Nanobody design against the ribosomal silencing factor RsfS

RsfS is a bacterial protein that keeps the two ribosomal subunits from joining. The site studied here spans strands, helices and loops, with aromatic, aliphatic and charged side chains.

Target sequence: MKDPLLVCESALEDMKAQDVKVISLKDRGTYTDNLIVATGTSSTHVQSIADRIVEYLTKSGHIVDSIEGTPNNQWVIVDAGDVVVHVFQEEQRKLYNIEKLYVHDFDFDDDEKDAQGNLNAS

Starting nanobody: QVQLVETGGGLVQPGGSLRLSCTASGFTLTLMPRTWYRQAPGKQRELVAVIIPVPPAINYTDSVRGRFTISRDNTKNMVYLQMNSLKPEDTAVYYCNVGNIDSWGQGTQVTVSS

Computed backbone of the complex, before any changes:
């Protein structure tokens, strides 16, 4: 069974999704190992990207737990458990700015670098 | 336009409890992350709690872990912060946010004083 991250990345590449970012969540207390954020250029493109991700995951033997955001397609989420993919139109991606909630490691001490300046080293 | 309204703050004694509510309007998806931030006088705004519907996750700053609980009610488009065992250092204006946008409500004042 192929790695679901690699399956999703293949679908994203084939559909020409833009600005694809992969965020590892392994040490964040979630059941999901990887989050993918990507941009589609239109409602139709976002739908096509999401459909291709579901197709490739299913054909590779992975279960897709849920899909939300269709048919509006401003922001579509494909939840496959170990991997979750968020596909936005550009405007919504900039507006909601969700990837900062994951990449920043939620440094709740008040500032992003005040503790150590190191990521999870101590 | 996303509009954010925080309610439920007040004056409480140390050890007391408050439940904050947040109404967010102008969005249509139930899947956006919801956050609570706070800003004490003379300090920067800090993240307190986040609830993420997909992937399912909840996180808290260490100083409130075990005392505060974030939750949501999708049918009412509400997010809550239950604050128990309040301490004077929890005194701040509390703000909610959705998705982490750079647009804020008025906030709700929480004051913990004996």
């Amino acid at each position: 069974m192929k790695d679901p991250l690699l399956v999703c990345e293949s679908a994203l590449e084939d559909m020409k999704a833009q600005d694809v970012k992969v965020i590892s969540l392994k040490d964040r207390g979630t059941y999901t190992d990887n989050l993918i954020v990507a941009t589609g250029t239109s409602s139709t493109h976002v739908q096509s990207i999401a459909d291709r991700i579901v197709e490739y995951l299913t054909k590779s033997g992975h279960i897709v737990d849920s899909i939300e955001g269709t048919p509006n397609n401003q922001w579509v989420i494909v939840d496959a458990g170990d991997v979750v993919v968020h596909v936005f139109q550009e405007e919504q991606r900039k507006l909601y700015n969700i990837e900062k909630l994951y990449v920043h490691d939620f440094d709740f001490d008040d500032d992003e670098k005040d503790a150590q300046g190191n990521l999870n080293a101590s | 336009q996303v509009q954010l309204v925080e309610t439920g703050g007040g004056l409480v004694q140390p050890g007391g409890s408050l439940r904050l509510s947040c109404t967010a309007s102008g969005f249509t998806l139930t899947l956006m992350p919801r956050t609570w931030y706070r800003q004490a006088p003379g300090k920067q705004r800090e993240l307190v709690a986040v609830i993420i519907p997909v992937p399912p996750a909840i996180n808290y700053t260490d100083s409130v872990r075990g005392r505060f609980t974030i939750s949501r009610d999708n049918t009412k488009n509400m997010v809550y912060l239950q604050m128990n065992s309040l301490k004077p250092e929890d005194t701040a204006v509390y703000y909610c946010n959705v998705g982490n946008i750079d647009s804020w409500g008025q906030g709700t004042q929480v004051t913990v004083s004996s």

All structures and binding outcomes here come from computation, and none is measured. Numbering runs sequentially along each chain rather than by an antibody scheme. Mutations are always in the binder, and each trial builds on the current lead, initially the starting nanobody.

Trial 1 combines p.Met32Tyr in CDR1 and p.Ile52Lys in CDR2. Met32 rests against target Trp75 and Tyr96, and Ile52 against target Tyr102. If both are introduced, binding is predicted to weaken greatly. No reliable pose emerges, so crowding by the ring or burial of the charge can only be suspected.

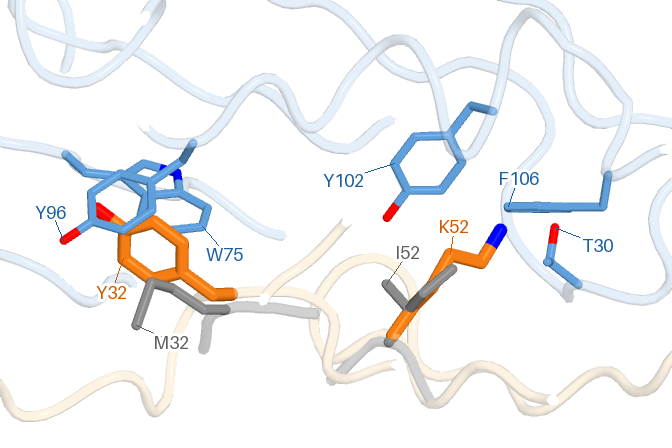
p.Met32Tyr and p.Ile52Lys laid onto the earlier pose near target Trp75, Tyr96 and Tyr102, with old side chains gray, new ones orange and target residues blue. Here and below, any dashes link polar atoms that lie close in one sampled model; a bond that most other predictions lack is treated as absent in the text.

Trial 2 makes p.Ile101Trp in CDR3, where isoleucine touches target Leu95 and Tyr96. The variant shows essentially unchanged predicted binding and is not kept. In a shifted pose, tryptophan meets target Trp75 and Gln92 and hydrogen-bonds to Tyr96, but leaves Leu95. Extra bulk here seems tolerated without being useful.

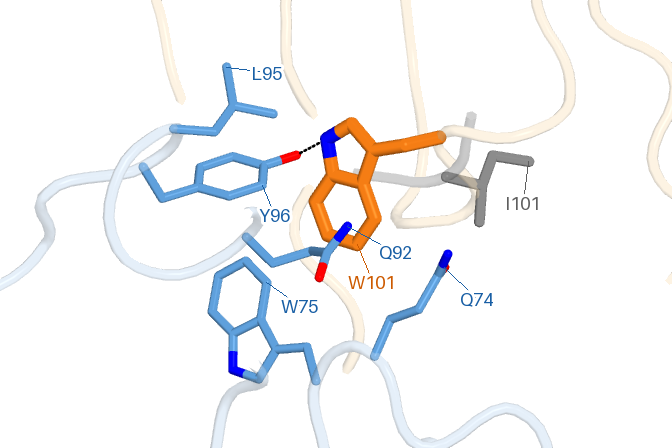
p.Ile101Trp near target Trp75, Gln92 and Tyr96, with the old binder laid onto the new pose.

Trial 3 pairs p.Met32Ala with p.Pro56Ile. Met32 touches target Trp75 and Tyr96, and CDR2's Pro56 touches target Tyr31. The predicted binding outlook is strongly positive, and this becomes the current lead. Ala32 still meets Trp75, while Ile56 has no stable partner. As the pose shifts, binder Phe27 gains target Trp75 and Tyr96, and binder Asn100 forms a backbone-to-backbone hydrogen bond with Tyr96. The smaller residue 32 may let the loops settle closer, though neither mutation is tested alone.

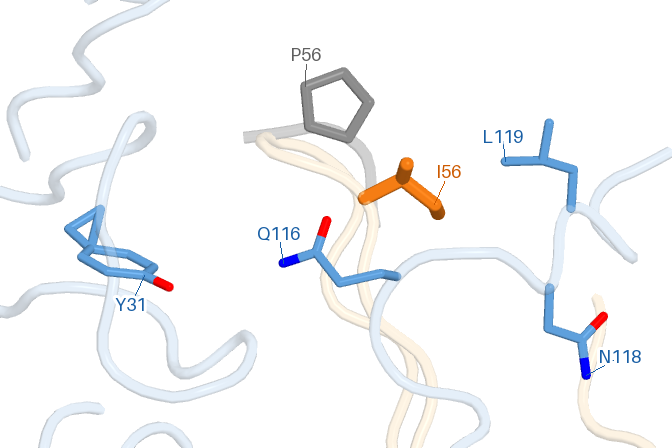
p.Pro56Ile with target Tyr31, Gln116 and Leu119.

Trial 4 introduces p.Leu31Ser and p.Ile52Leu. Leu31 contacts target Glu68 and Ile77, its backbone hydrogen-bonding to Glu68, while Ile52 meets target Tyr102. In terms of predicted binding, the pair is a large step backward from the current lead. Ser31 adds a hydrogen bond to Glu68, and Leu52 keeps Tyr102 and reaches target Phe108. The new bond may not repay the lost hydrophobic bulk, or position 52 may need isoleucine's shape.

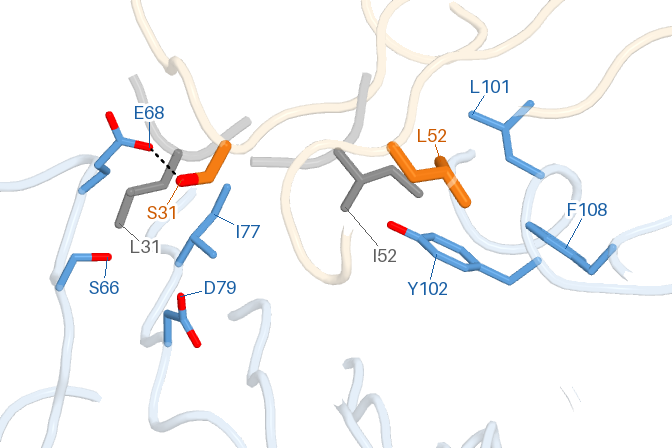
p.Leu31Ser and p.Ile52Leu with target Glu68, Ile77, Tyr102 and Phe108.

Trial 5 examines p.Phe27Leu and p.Leu29Pro in CDR1. Phe27 lies against target Trp75 and Tyr96, and Leu29 against target Glu68 and Trp75. Modelled binding is sharply diminished. Leu27 holds no lasting contact, and Pro29 only grazes target Glu68 and Gly69. Both leave Trp75, which probably explains the loss.

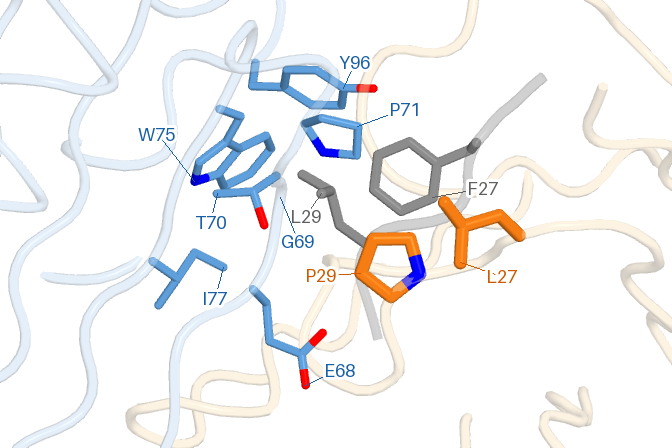
p.Phe27Leu and p.Leu29Pro with target Glu68, Trp75 and Tyr96.

Trial 6 makes p.Gly99Tyr in CDR3, where glycine brushes target Tyr96, Ile98 and Leu101. For the complex, this is predicted to be a strongly affinity-reducing change. Tyrosine contacts Leu101, but the pose moves and CDR1 loses contacts with target Trp75 and Glu68, including a backbone hydrogen bond. There appears to be no room for a ring.

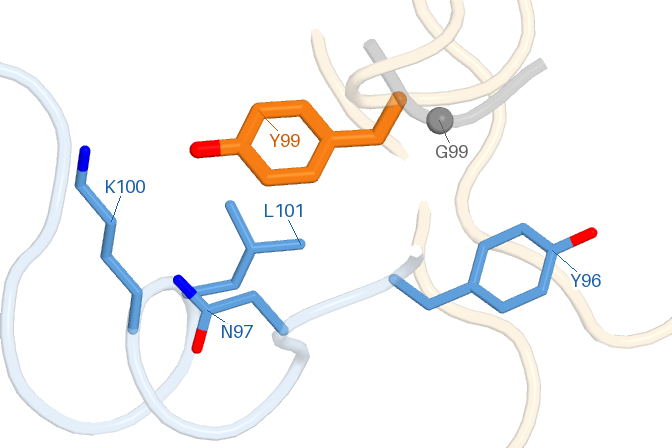
p.Gly99Tyr near target Tyr96 and Leu101, with the old binder laid onto the new pose.

Trial 7 combines p.Phe27Ile and p.Leu29Phe, replacing the residues that contact target Trp75 and Tyr96, and Glu68 and Trp75, respectively. With these introduced, binding is expected to weaken greatly. Phe29 keeps its partners and adds target Gly69, but Ile27 retains only Tyr96. A ring at 29 seemingly cannot stand in for one at 27.

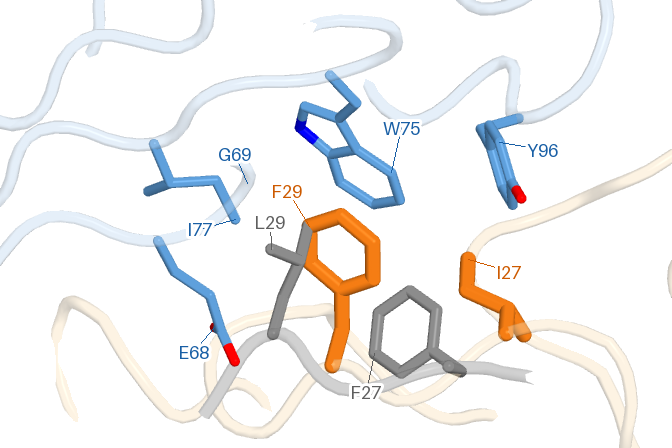
p.Phe27Ile and p.Leu29Phe with target Glu68, Gly69, Trp75 and Tyr96.

Trial 8 makes p.Ala32Trp, where alanine sits against target Trp75. The variant shows much poorer predicted binding, and no dependable pose is found. Together with the earlier tyrosine variant, this suggests a space too tight for aromatics.

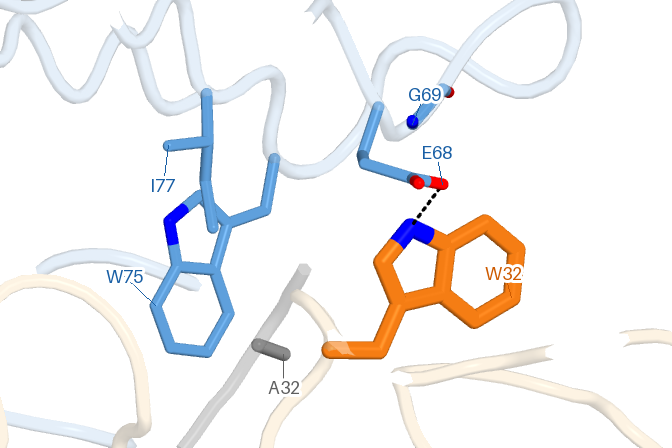
p.Ala32Trp with target Glu68, Trp75 and Ile77.

Trial 9 pairs p.Ile56Pro with p.Ile101Ser. Ile56 has no stable partner, and Ile101 touches target Leu95 and Tyr96. The predicted binding outlook is positive, and the pair enters the current lead. Ser101 keeps both contacts, the restored Pro56 skims target Phe108, and binder Val98 gains target Trp75 as the pose shifts. Proline may steady CDR2, or serine may ease CDR3 into place. Since Ile56 proves dispensable, Ala32 looks the likelier source of the gain in trial 3.

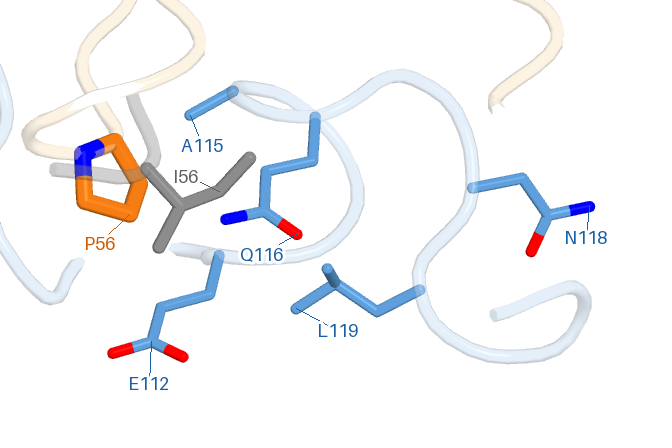
p.Ile56Pro with target Gln116, Asn118 and Leu119.

Trial 10 makes p.Ile52Tyr, where isoleucine now touches target Tyr102 and Phe106. In terms of modelled binding, it is a step backward from the current lead. Tyrosine keeps Tyr102 but trades Phe106 for target Phe108 in a shifted pose. This aromatic patch may fit isoleucine's compact, branched shape better.

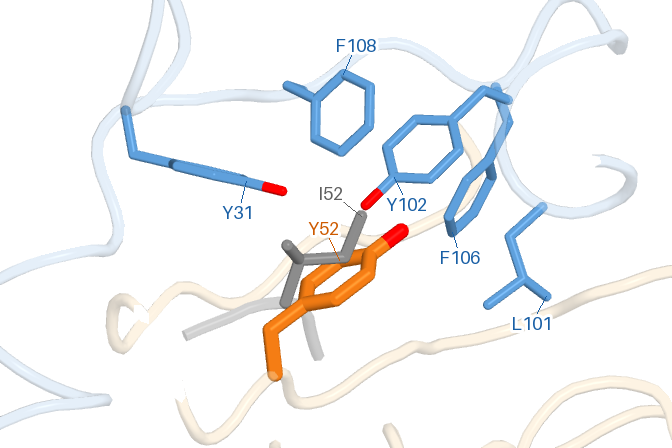
p.Ile52Tyr with target Tyr102, Phe106 and Phe108.

Trial 11 examines p.Ile52Glu and p.Val54Ile in CDR2. Ile52 contacts target Tyr102 and Phe106, and Val54 contacts target Asp79 and Val84. Predicted binding is diminished. Ile54 keeps its partners, while Glu52 forms a salt bridge with target Arg28 and hydrogen-bonds to Tyr102, but loses Phe106. These polar bonds may not cover the cost of pulling a charge out of water.

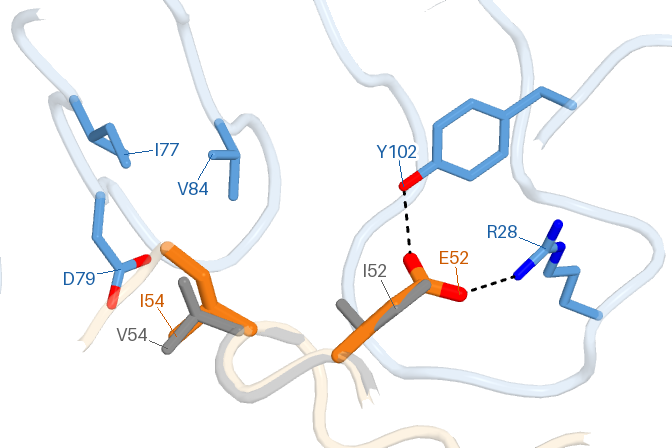
p.Ile52Glu and p.Val54Ile near target Arg28, Asp79, Val84 and Tyr102, with the old binder laid onto the new pose.

Trial 12 introduces p.Leu29Trp and p.Asn100Phe. Leu29 touches target Glu68 and Trp75, while Asn100 touches target Asn97 and Leu101 and makes the backbone bond to Tyr96. The change is predicted to reduce affinity greatly. The nanobody docks differently, with Trp29 keeping only Glu68 and Phe100 moving to target Glu68, Gly69 and Ile77. Losing CDR3's backbone anchor plausibly contributes.

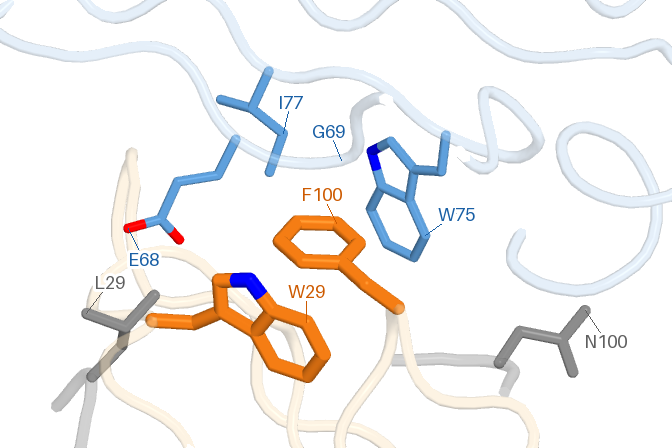
p.Leu29Trp and p.Asn100Phe near target Glu68, Gly69 and Ile77, with the old binder laid onto the new pose.

Trial 13 makes p.Ala57Leu in CDR2, where alanine touches target Phe108. If it is introduced, binding is predicted to improve, and it joins the current lead. Leucine lies against target Arg28 and Thr30, while binder Pro55 moves from target Val84 to Thr30, Tyr31 and Thr32. The longer nonpolar side chain probably helps seat CDR2 against this target loop.

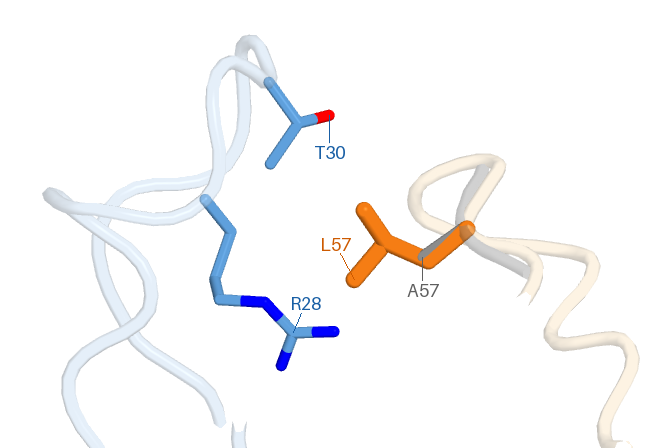
p.Ala57Leu near target Arg28 and Thr30, with the old binder laid onto the new pose.

Trial 14 combines p.Pro55Gly and p.Asn100Pro. Pro55 nestles among target Leu25, Thr30, Tyr31 and Thr32, and Asn100 holds the backbone bond to target Tyr96. The variant shows far poorer predicted binding. In a different pose, Gly55 makes only glancing contacts and Pro100 moves to target Gln74, Trp75 and Gln92. Glycine lacks a ring to pack and proline lacks a backbone NH to donate, so either could be responsible.

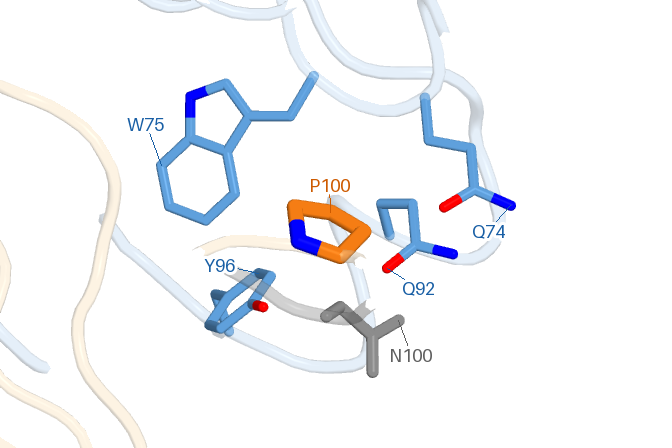
p.Asn100Pro near target Gln74, Trp75 and Gln92, with the old binder laid onto the new pose.

Trial 15 pairs p.Val98Tyr with p.Asn100Phe in CDR3. Val98 contacts target Trp75 and Tyr96, and Asn100 contacts target Tyr96, Asn97 and Leu101. The computed binding outlook is strongly negative. Tyr98 finds no stable partner, and Phe100 again ends up by target Glu68 and Ile77 in a different pose. The close fit of CDR3 probably cannot accommodate these rings.

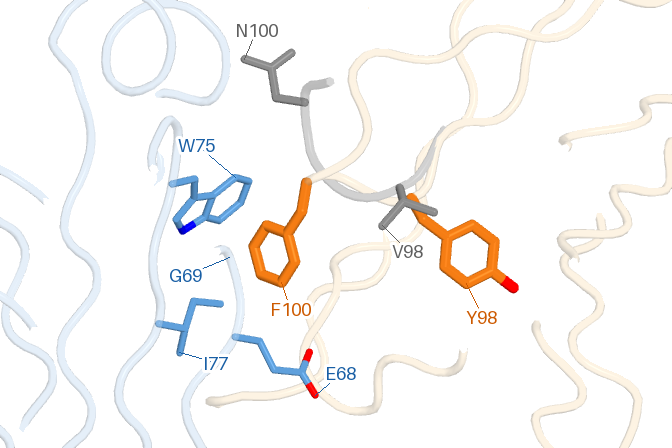
p.Val98Tyr and p.Asn100Phe near target Glu68, Trp75 and Ile77, with the old binder laid onto the new pose.

Trial 16 introduces p.Thr35Asn in CDR1 and p.Pro56Glu. Thr35 touches target Leu101, and Pro56 touches target Tyr31. In terms of predicted binding, this falls far behind the current lead. Asn35 hardly reaches Leu101 and Glu56 merely brushes target Thr30, while binder Val50 loses Leu101 and binder Leu57 loses target Arg28. More polar side chains seem poorly suited to these nonpolar contacts.

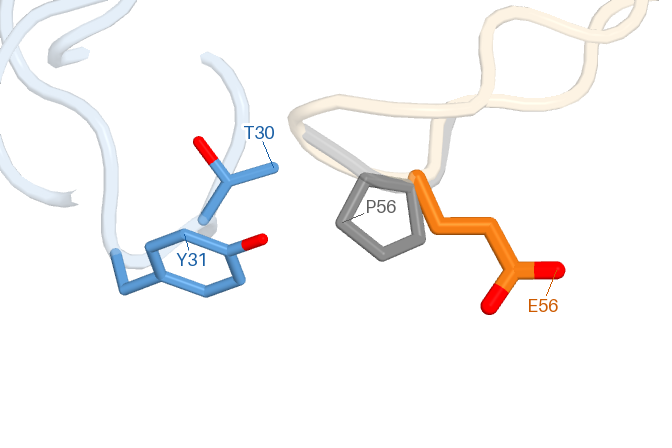
p.Pro56Glu with target Thr30 and Tyr31.

Trial 17 examines p.Phe27Tyr and p.Thr28Asn. Phe27 lies against target Trp75 and Tyr96, and Thr28 lightly touches target Glu68. Modelled binding is greatly diminished. Tyr27 keeps only a faint contact with Tyr96, and Asn28 has no steady partner. The added hydroxyl may unseat the ring, though Asn28 could share the blame.

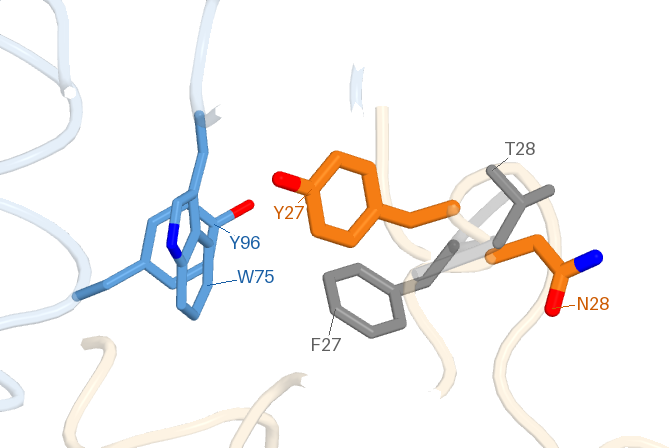
p.Phe27Tyr and p.Thr28Asn with target Trp75 and Tyr96.

Trial 18 combines p.Pro56Leu and p.Val98Thr. Pro56 contacts target Tyr31, and Val98 contacts target Trp75 and Tyr96. For the complex, this is predicted to be a strongly affinity-reducing change. Both new residues make only marginal contacts, and in the shifted pose binder Phe27 leaves Trp75 and CDR1 loses a backbone bond to target Glu68. Swapping valine's methyl for a hydroxyl may loosen the aromatic cluster, but its effect cannot be separated from that of Leu56.

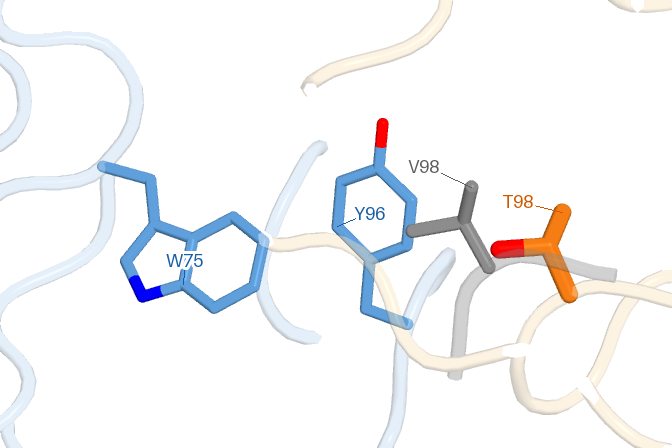
p.Val98Thr with target Trp75 and Tyr96.

The best design is the lead from trial 13, carrying p.Met32Ala, p.Ala57Leu and p.Ile101Ser. It is predicted to bind far better than the start, with a confidently modelled interface.

Final nanobody: QVQLVETGGGLVQPGGSLRLSCTASGFTLTLAPRTWYRQAPGKQRELVAVIIPVPPLINYTDSVRGRFTISRDNTKNMVYLQMNSLKPEDTAVYYCNVGNSDSWGQGTQVTVSS

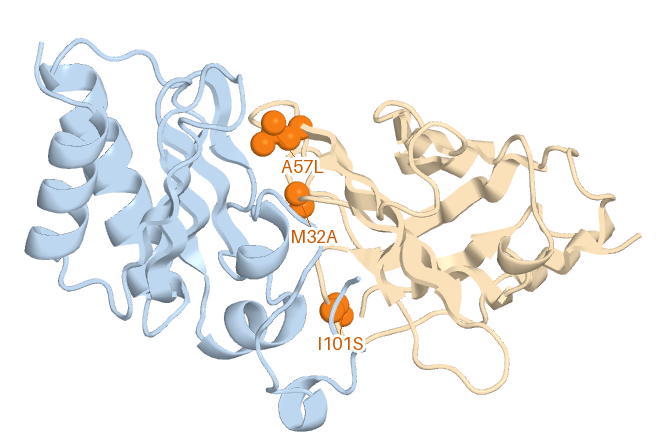
The final complex, with the target pale blue, the binder pale orange and the side chains that differ from the start as orange spheres.

The predictions favor a binder that surrounds target Trp75 and Tyr96 with closely fitted nonpolar side chains: Phe27, Leu29, a small Ala32 and Val98. Hydrogen bonds secure this cluster, from the backbones of binder Thr30 and Leu31 to target Glu68, and from the backbone of binder Asn100 to that of target Tyr96. Binder Gly99 appears to need its small size, whereas position 101 accepts varied side chains.

Elsewhere they favor binder Thr35 against target Leu101, Ile52 against target Tyr102, and Pro55, Pro56 and Leu57 along the target loop from Arg28 to Thr32. They disfavor aromatic rings at binder positions 32, 52 and 99. On the less direct evidence of paired mutations, they also disfavor replacing Phe27 or Asn100, and trading nonpolar packing for polar groups, even when a new hydrogen bond or salt bridge forms.